Substitutions in a nanobody against terminase

The target is terminase, with the sequence: MKNKAKVKRELLNRIDEENSIQVEKVERYLNLLELYYQLDEAIEEFGTMITTINGSQKFTKPNPAIAEKNKINSSLIALGKDLGLDFNPPKIDNSNTGYSKSDLT

The starting nanobody, numbered sequentially along its chain: QVQLVETGGGLVQPGGSLRLSCTASGYTFSKYAMNWVRQAPGKGLEWLSGITWSGFVAYYVDSVKGRFTISRDNAKNTLYLQMNSLQPDDTAVYFCARMNRSGDEITMDYWGQGTQVTVSS

This is the structural model for those sequences.
Amino acid sequence: MKNKAKVKRELLNRIDEENSIQVEKVERYLNLLELYYQLDEAIEEFGTMITTINGSQKFTKPNPAIAEKNKINSSLIALGKDLGLDFNPPKIDNSNTGYSKSDLT
Amino acid sequence: QVQLVETGGGLVQPGGSLRLSCTASGYTFSKYAMNWVRQAPGKGLEWLSGITWSGFVAYYVDSVKGRFTISRDNAKNTLYLQMNSLQPDDTAVYFCARMNRSGDEITMDYWGQGTQVTVSS
Repeated sequence: MKNKAKVKRELLNRIDEENSIQVEKVERYLNLLELYYQLDEAIEEFGTMITTINGSQKFTKPNPAIAEKNKINSSLIALGKDLGLDFNPPKIDNSNTGYSKSDLT
Repeated sequence: QVQLVETGGGLVQPGGSLRLSCTASGYTFSKYAMNWVRQAPGKGLEWLSGITWSGFVAYYVDSVKGRFTISRDNAKNTLYLQMNSLQPDDTAVYFCARMNRSGDEITMDYWGQGTQVTVSS
């Protein structure tokens, strides 16, 4: 997650920062959001369908990262509702880290 | 020029362990997913494992899951394969390969020369 500090600040502005339980929920949300985007990265690099080879045989199955991402997304929605967020999560900035989701060639 | 060089192969007894390394040069290693592929004597290529550019997500074929661990160190431009509980049918030449995605097509575009792993008593 490339703009974690900005997203953290926006989330903290929505809670009472002296409430340590609410601050812990913000930290959990950020951790889950980072995992979500790591799974996106895996889908970008390996595709939605994984093809493996064994000699002349090829086997294709859905990328397991999709199912894991859906589980994380459900947790993000639940925790976001608890934190008073709408259903549109904070926008993630593709900052200059030398990677982009389209930069595979 | 893109170059990938595998090291760490050798002769090991069944149940033993080896750690393979793949050193990359000639490109920005940290921008690409990487793979391990092997070829047993007289057999075709078998994809074993892949890892995202960041190293956070890894994939394995079922036959090596729990025994092999892929990892990478982007500061050292090096890909690793830790192989435990080796058996004679793991005997093969092991290659690292760079993942390339062009549009919807995902391929392995650059390969190392391979390192021999022999598992025998």

All structures and effects on binding here are computed predictions, and none has been checked by experiment.

1. Problem: Binder Tyr59, in CDR2, lies against target Ala42, Phe46, Ile50, Asn63 and Pro64, and hydrogen-bonds to Asn63. Suppose Tyr59Trp is introduced. What happens to binding? Solution: It probably weakens greatly, and no reliable bound arrangement emerges. The larger indole may not fit among so many neighbors, and it lacks tyrosine's hydroxyl. The starting design remains the parent, the best design so far and the basis of the next variant.

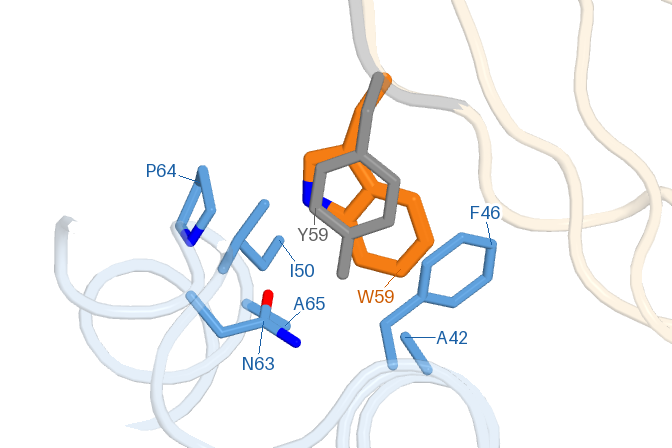
Tyr59Trp, with the old side chain in gray, the new one in orange, and target residues including Phe46, Ile50, Asn63 and Pro64 in blue. Only one of the repeated predictions is pictured each time, with dashes for its possible hydrogen bonds; the description keeps to bonds found in a majority of the models.

2. Problem: Binder Thr52, in CDR2, hydrogen-bonds to target Glu41 and touches Ala42, Glu45 and Phe46. What happens when the binder carries Thr52Gly? Solution: Binding probably deteriorates sharply, and the binder cannot be placed with confidence. Glycine removes the whole side chain, which likely leaves a gap against the target helix and loosens the loop.

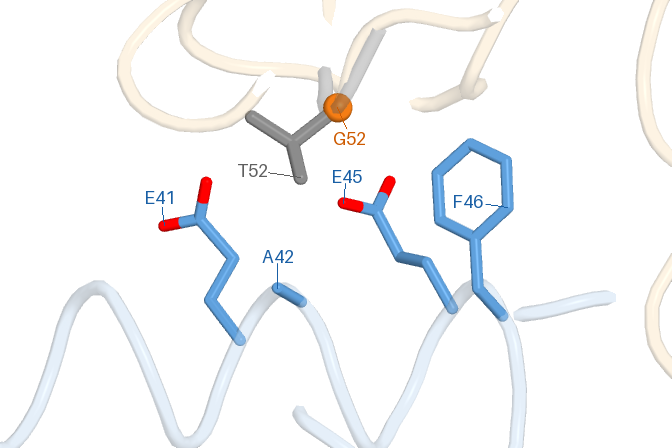
Thr52Gly, laid onto the parent's pose, with target Glu41, Ala42, Glu45 and Phe46.

3. Problem: Binder Lys31, in CDR1, has no consistent contact with the target. Would Lys31Arg bind any differently from the parent? Solution: No, predicted binding is essentially the same, and Lys31 stays. Arginine only grazes target Glu45, so exchanging one positive side chain for another at this fringe position seems to matter little.

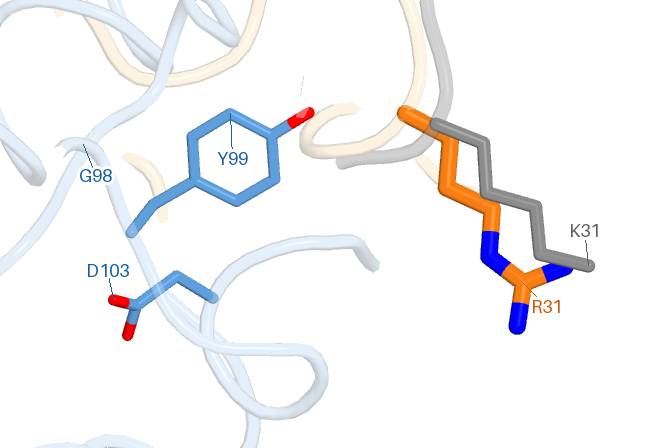
Lys31Arg, shown with target Gly98, Tyr99 and Asp103.

4. Problem: Binder Phe56, in CDR2, rests on target Gln38. Is the Phe56Leu variant expected to keep, gain or lose binding? Solution: It is likely to lose some binding, and its position on the target becomes uncertain. Leucine is also hydrophobic, but a flat ring may cover the glutamine side chain better than a shorter, branched group can.

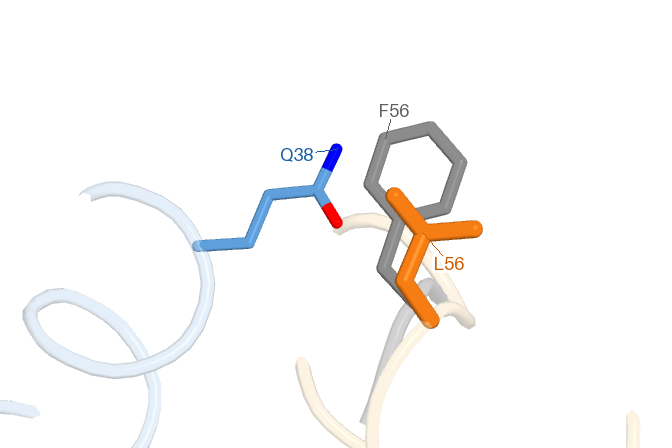
Phe56Leu, shown with target Gln38.

5. Problem: Binder Asn35, in CDR1, only brushes target Phe46. Does the Asn35Leu variant hold onto the target as well as the parent? Solution: Yes, and it is predicted to hold far better, so it becomes the parent. Leu35 itself still only brushes Phe46, and the contacts change elsewhere. Binder Trp47 now packs against target Ile53, binder Val61 against target Thr52, and binder Met99 against target Glu45, while binder Tyr59 loses target Ala42. Replacing a polar amide with a hydrophobic group may help the surrounding binder side chains settle, though the direct contact does not explain the gain.

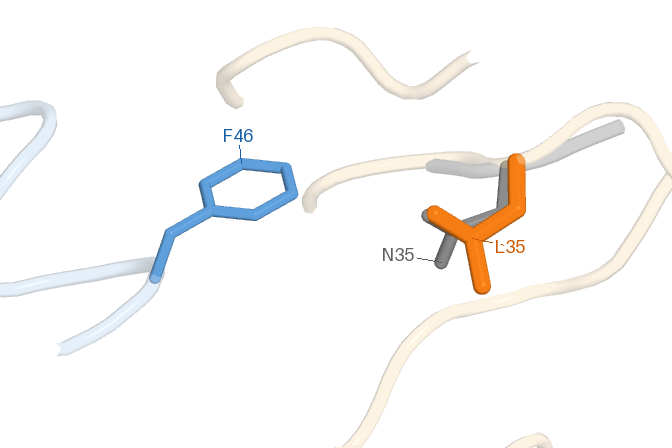
Asn35Leu, shown with target Phe46.

6. Problem: In the new parent, binder Met99 of CDR3 presses against target Glu45 and Phe46. Is Met99Ser likely to strengthen binding? Solution: No, it probably weakens it severely, leaving no dependable model of the complex. Serine is short and polar, and presumably cannot replace the nonpolar cover that methionine gives the Phe46 ring.

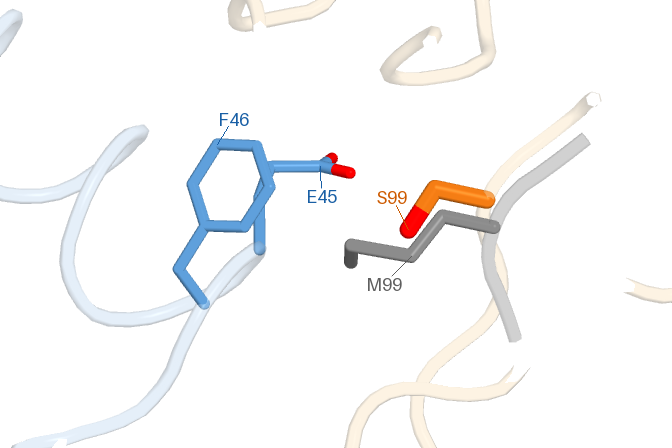
Met99Ser, shown with target Glu45 and Phe46.

7. Problem: Binder Ala33, in CDR1, touches target Glu45 and Phe46, and its backbone hydrogen-bonds to Glu45. Suppose Ala33Val is introduced. What happens to binding? Solution: It probably becomes much weaker, with no convincing fit to the target. Where the backbone approaches this closely, valine's two extra methyl groups may push the partners apart.

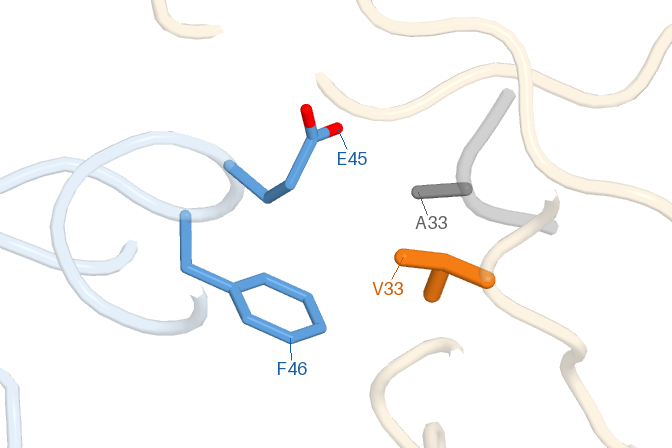
Ala33Val, shown with target Glu45 and Phe46.

8. Problem: Binder Tyr59 now contacts target Phe46, Ile50, Asn63 and Pro64, keeping its hydrogen bond to Asn63. What happens when the binder carries Tyr59Arg? Solution: Binding probably deteriorates greatly, and the bound arrangement is uncertain. Arginine can donate hydrogen bonds, but a flexible, charged side chain seems a poor substitute for a ring on this largely nonpolar patch.

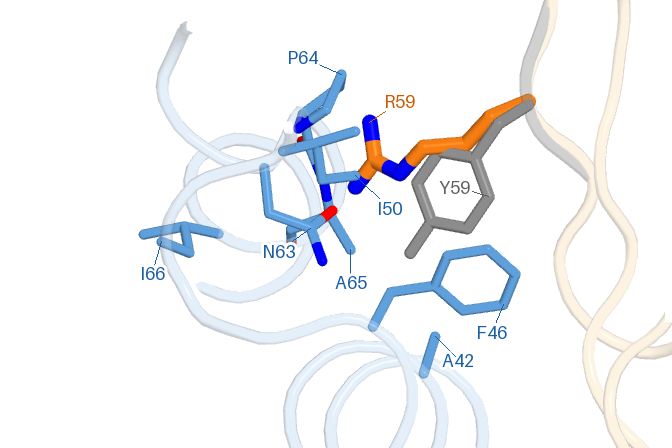
Tyr59Arg, laid onto the parent's pose, with target residues including Phe46, Ile50, Asn63 and Pro64.

9. Problem: Binder Trp53, in CDR2, lies against target Glu41 and Glu45, hydrogen-bonding to Glu41 and, through its backbone, to Glu45. Would Trp53Leu bind any differently from the parent? Solution: No, it is expected to bind about equally well, and the parent stays. Leu53 gives up Glu41 but keeps both the packing and the backbone bond to Glu45. Binder Thr52 gains contact with Glu45 and binder Ser54 bonds to target Gln38, while binder Ala33 and Met99 lose their hold on Glu45. The indole appears dispensable, perhaps because these gains and losses balance.

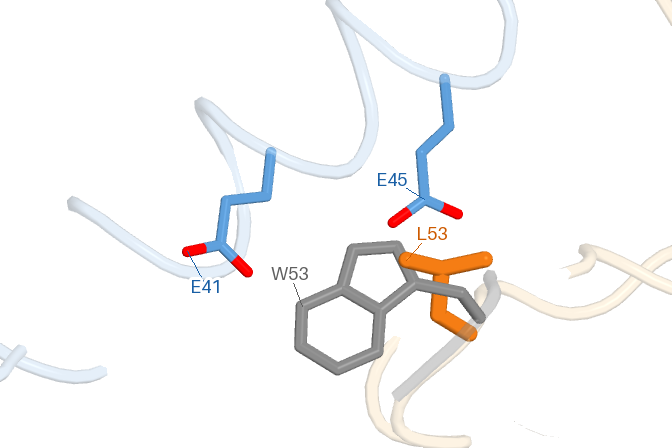
Trp53Leu, shown with target Glu41 and Glu45.

10. Problem: Binder Tyr59 offers a ring to target Phe46, Ile50 and Pro64 and a hydrogen bond to Asn63. Is the Tyr59Leu variant expected to keep, gain or lose binding? Solution: It is likely to lose a great deal, and it finds no trustworthy placement. Hydrophobic character alone seems insufficient here, since leucine lacks the reach, flat face and hydroxyl of tyrosine.

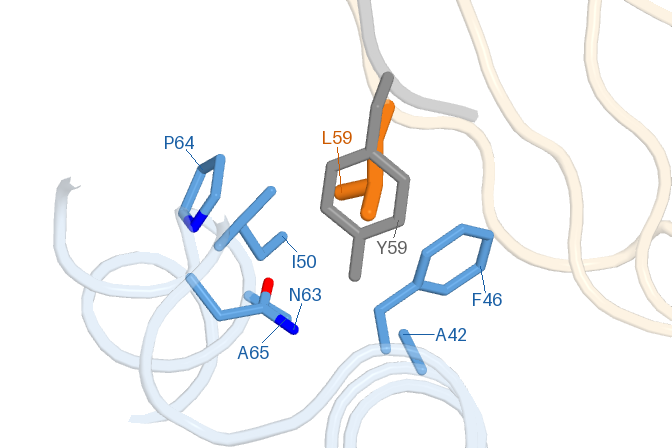
Tyr59Leu, shown with target residues including Phe46, Ile50, Asn63 and Pro64.

11. Problem: Binder Trp53 touches both Glu41 and Glu45 on the target helix. Does the Trp53Glu variant hold onto the target as well as the parent? Solution: No, it is predicted to hold far less well, and its contacts cannot be assigned reliably. Since leucine is tolerated, loss of the indole is an unlikely cause. More plausibly, the new carboxylate is repelled by the two target glutamates.

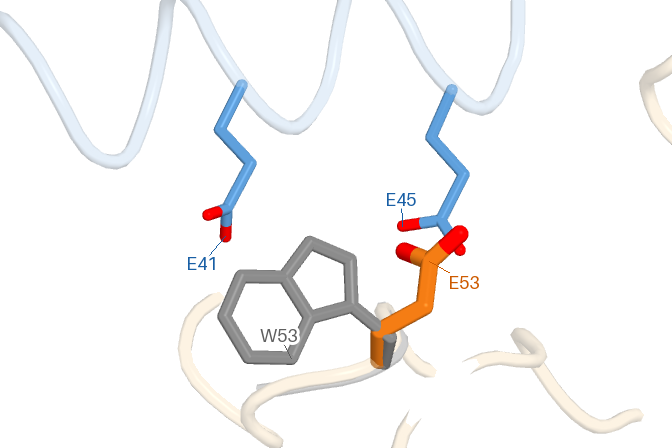
Trp53Glu, laid onto the parent's pose, with target Glu41 and Glu45.

12. Problem: In the current parent, binder Thr52 sits against target Ala42 and Phe46. Is Thr52Lys likely to strengthen binding? Solution: No, it probably weakens it greatly, and no well-defined complex results. Lysine could in principle pair with a nearby target glutamate, but it may be too long for this site and costly to bury. Taken with the glycine variant, this suggests a need for a compact side chain that fills the space.

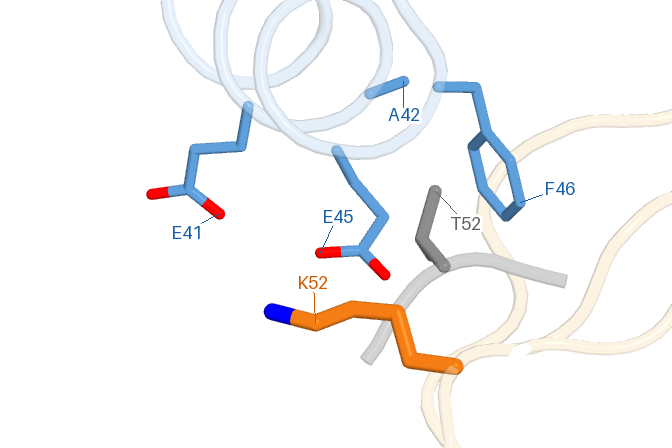
Thr52Lys, shown with target Glu41, Ala42, Glu45 and Phe46.

13. Problem: Binder Gly50, in CDR2, makes only glancing contact with target Phe46. Suppose Gly50His is introduced. What happens to binding? Solution: It probably weakens by a wide margin. His50 does pack against Phe46, but binder Val61 loses target Thr52 and binder Met99 loses target Glu45, two contacts that arrive with Leu35. The added ring may act as a wedge, making one local contact at the expense of the wider fit.

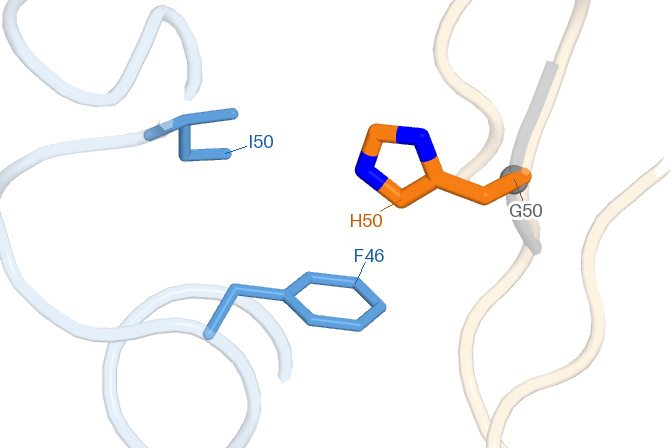
Gly50His, shown with target Phe46 and Ile50.

14. Problem: Binder Gly50, with no side chain, just reaches target Phe46. What happens when the binder carries Gly50Arg? Solution: Binding probably deteriorates severely, and the binder has no clear seat on the target. As with histidine, the likely difficulty is lack of room, here compounded by a charge beside nonpolar target residues.

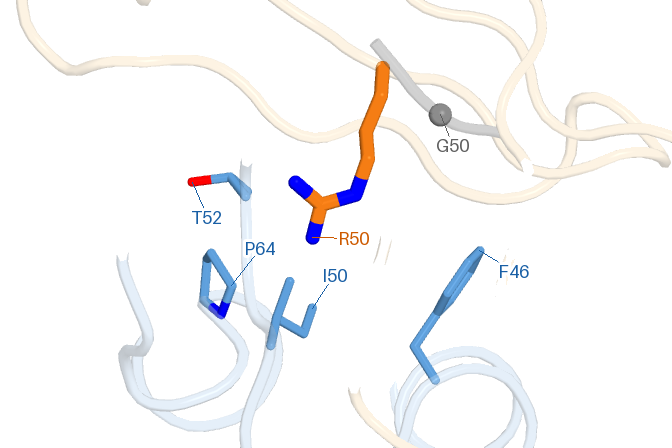
Gly50Arg, shown with target Phe46, Ile50, Thr52 and Pro64.

15. Problem: With Leu35 present, binder Tyr59 touches target Phe46, Ile50, Asn63 and Pro64, but no longer packs against Ala42. Would Tyr59Trp in this setting bind any differently from the parent? Solution: Yes, it is predicted to bind far more weakly, again without a reliable placement. Leu35 apparently does nothing to accommodate the indole. The tryptophan, arginine and leucine variants together suggest that the site depends on tyrosine's particular shape and hydrogen bonding.

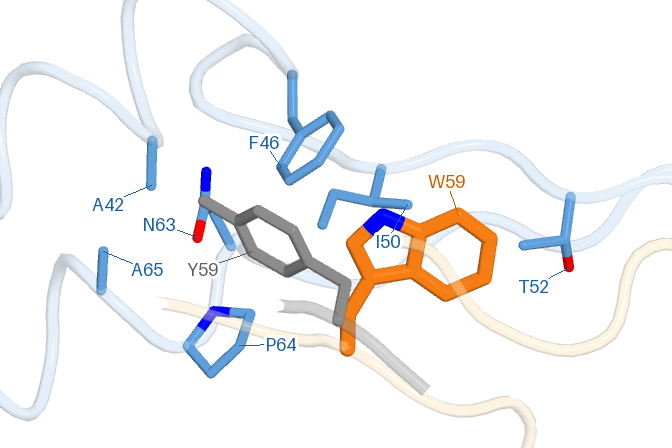
Tyr59Trp in the Leu35 parent, shown with target residues including Phe46, Ile50, Asn63 and Pro64.

16. Problem: Binder Trp53 covers target Glu41 and Glu45, with a hydrogen bond to the first and a backbone bond to the second. Is the Trp53Ser variant expected to keep, gain or lose binding? Solution: It is likely to gain binding, and it becomes the parent. Ser53 keeps the backbone bond to Glu45 and adds one from its side chain. Binder Thr52 regains its bond to target Glu41 and binder Arg101 meets target Gly47, although binder Ala33 loses its bond and packing with Glu45. A small hydroxyl donor seems to suit this acidic spot better than bulky tryptophan or leucine, without the repulsion expected of glutamate.

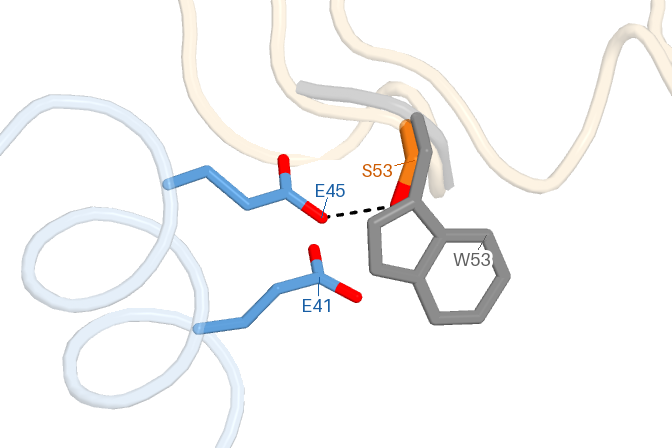
Trp53Ser, shown with target Glu41 and Glu45.

The best design overall carries Asn35Leu and Trp53Ser. It is predicted to bind far better than the starting nanobody, with moderate confidence in the modeled interface.

Its sequence is: QVQLVETGGGLVQPGGSLRLSCTASGYTFSKYAMLWVRQAPGKGLEWLSGITSSGFVAYYVDSVKGRFTISRDNAKNTLYLQMNSLQPDDTAVYFCARMNRSGDEITMDYWGQGTQVTVSS

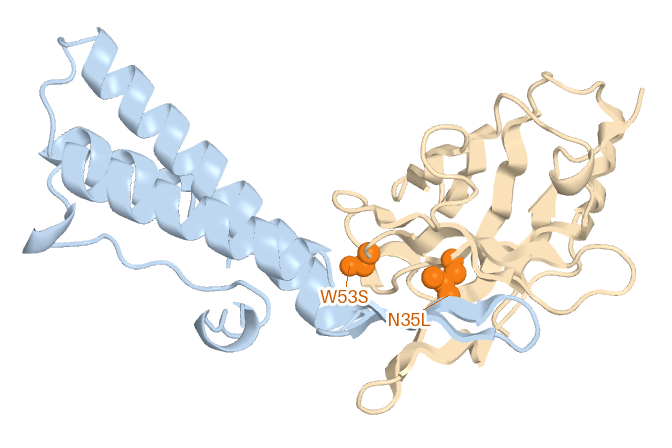
The whole final complex, with the target in pale blue, the binder in pale orange, and binder Leu35 and Ser53 as orange spheres.

What, then, does this target want from a binder? The predictions favor a close-fitting, largely nonpolar surround for target Phe46, supplied by binder Ala33, Thr52, Tyr59, Met99, Arg101 and Ile106. They favor alanine at 33, compact threonine at 52, long nonpolar methionine at 99, and tyrosine at 59, which also reaches target Ile50, Asn63 and Pro64. Close by, glycine is preferred at binder position 50, and leucine is much preferred to asparagine at 35 despite little direct contact.

Along the target helix, the predictions favor small hydrogen-bond donors, with binder Thr52 and Ser54 facing target Glu41 and binder Ser53 facing target Glu45, plus an aromatic ring at binder position 56 over target Gln38. The framework also contributes in the model, although no variant probes it: binder Leu45 and Trp47 form backbone hydrogen bonds with target Gly55 and Ile53, respectively, and binder Val61 rests on target Thr52.

In the binder, the predictions argue against added bulk at 33, 50 or 52, against trimming the side chains at 52, 56 or 99, against replacing Tyr59, and against a negative charge at 53 beside the target's glutamates.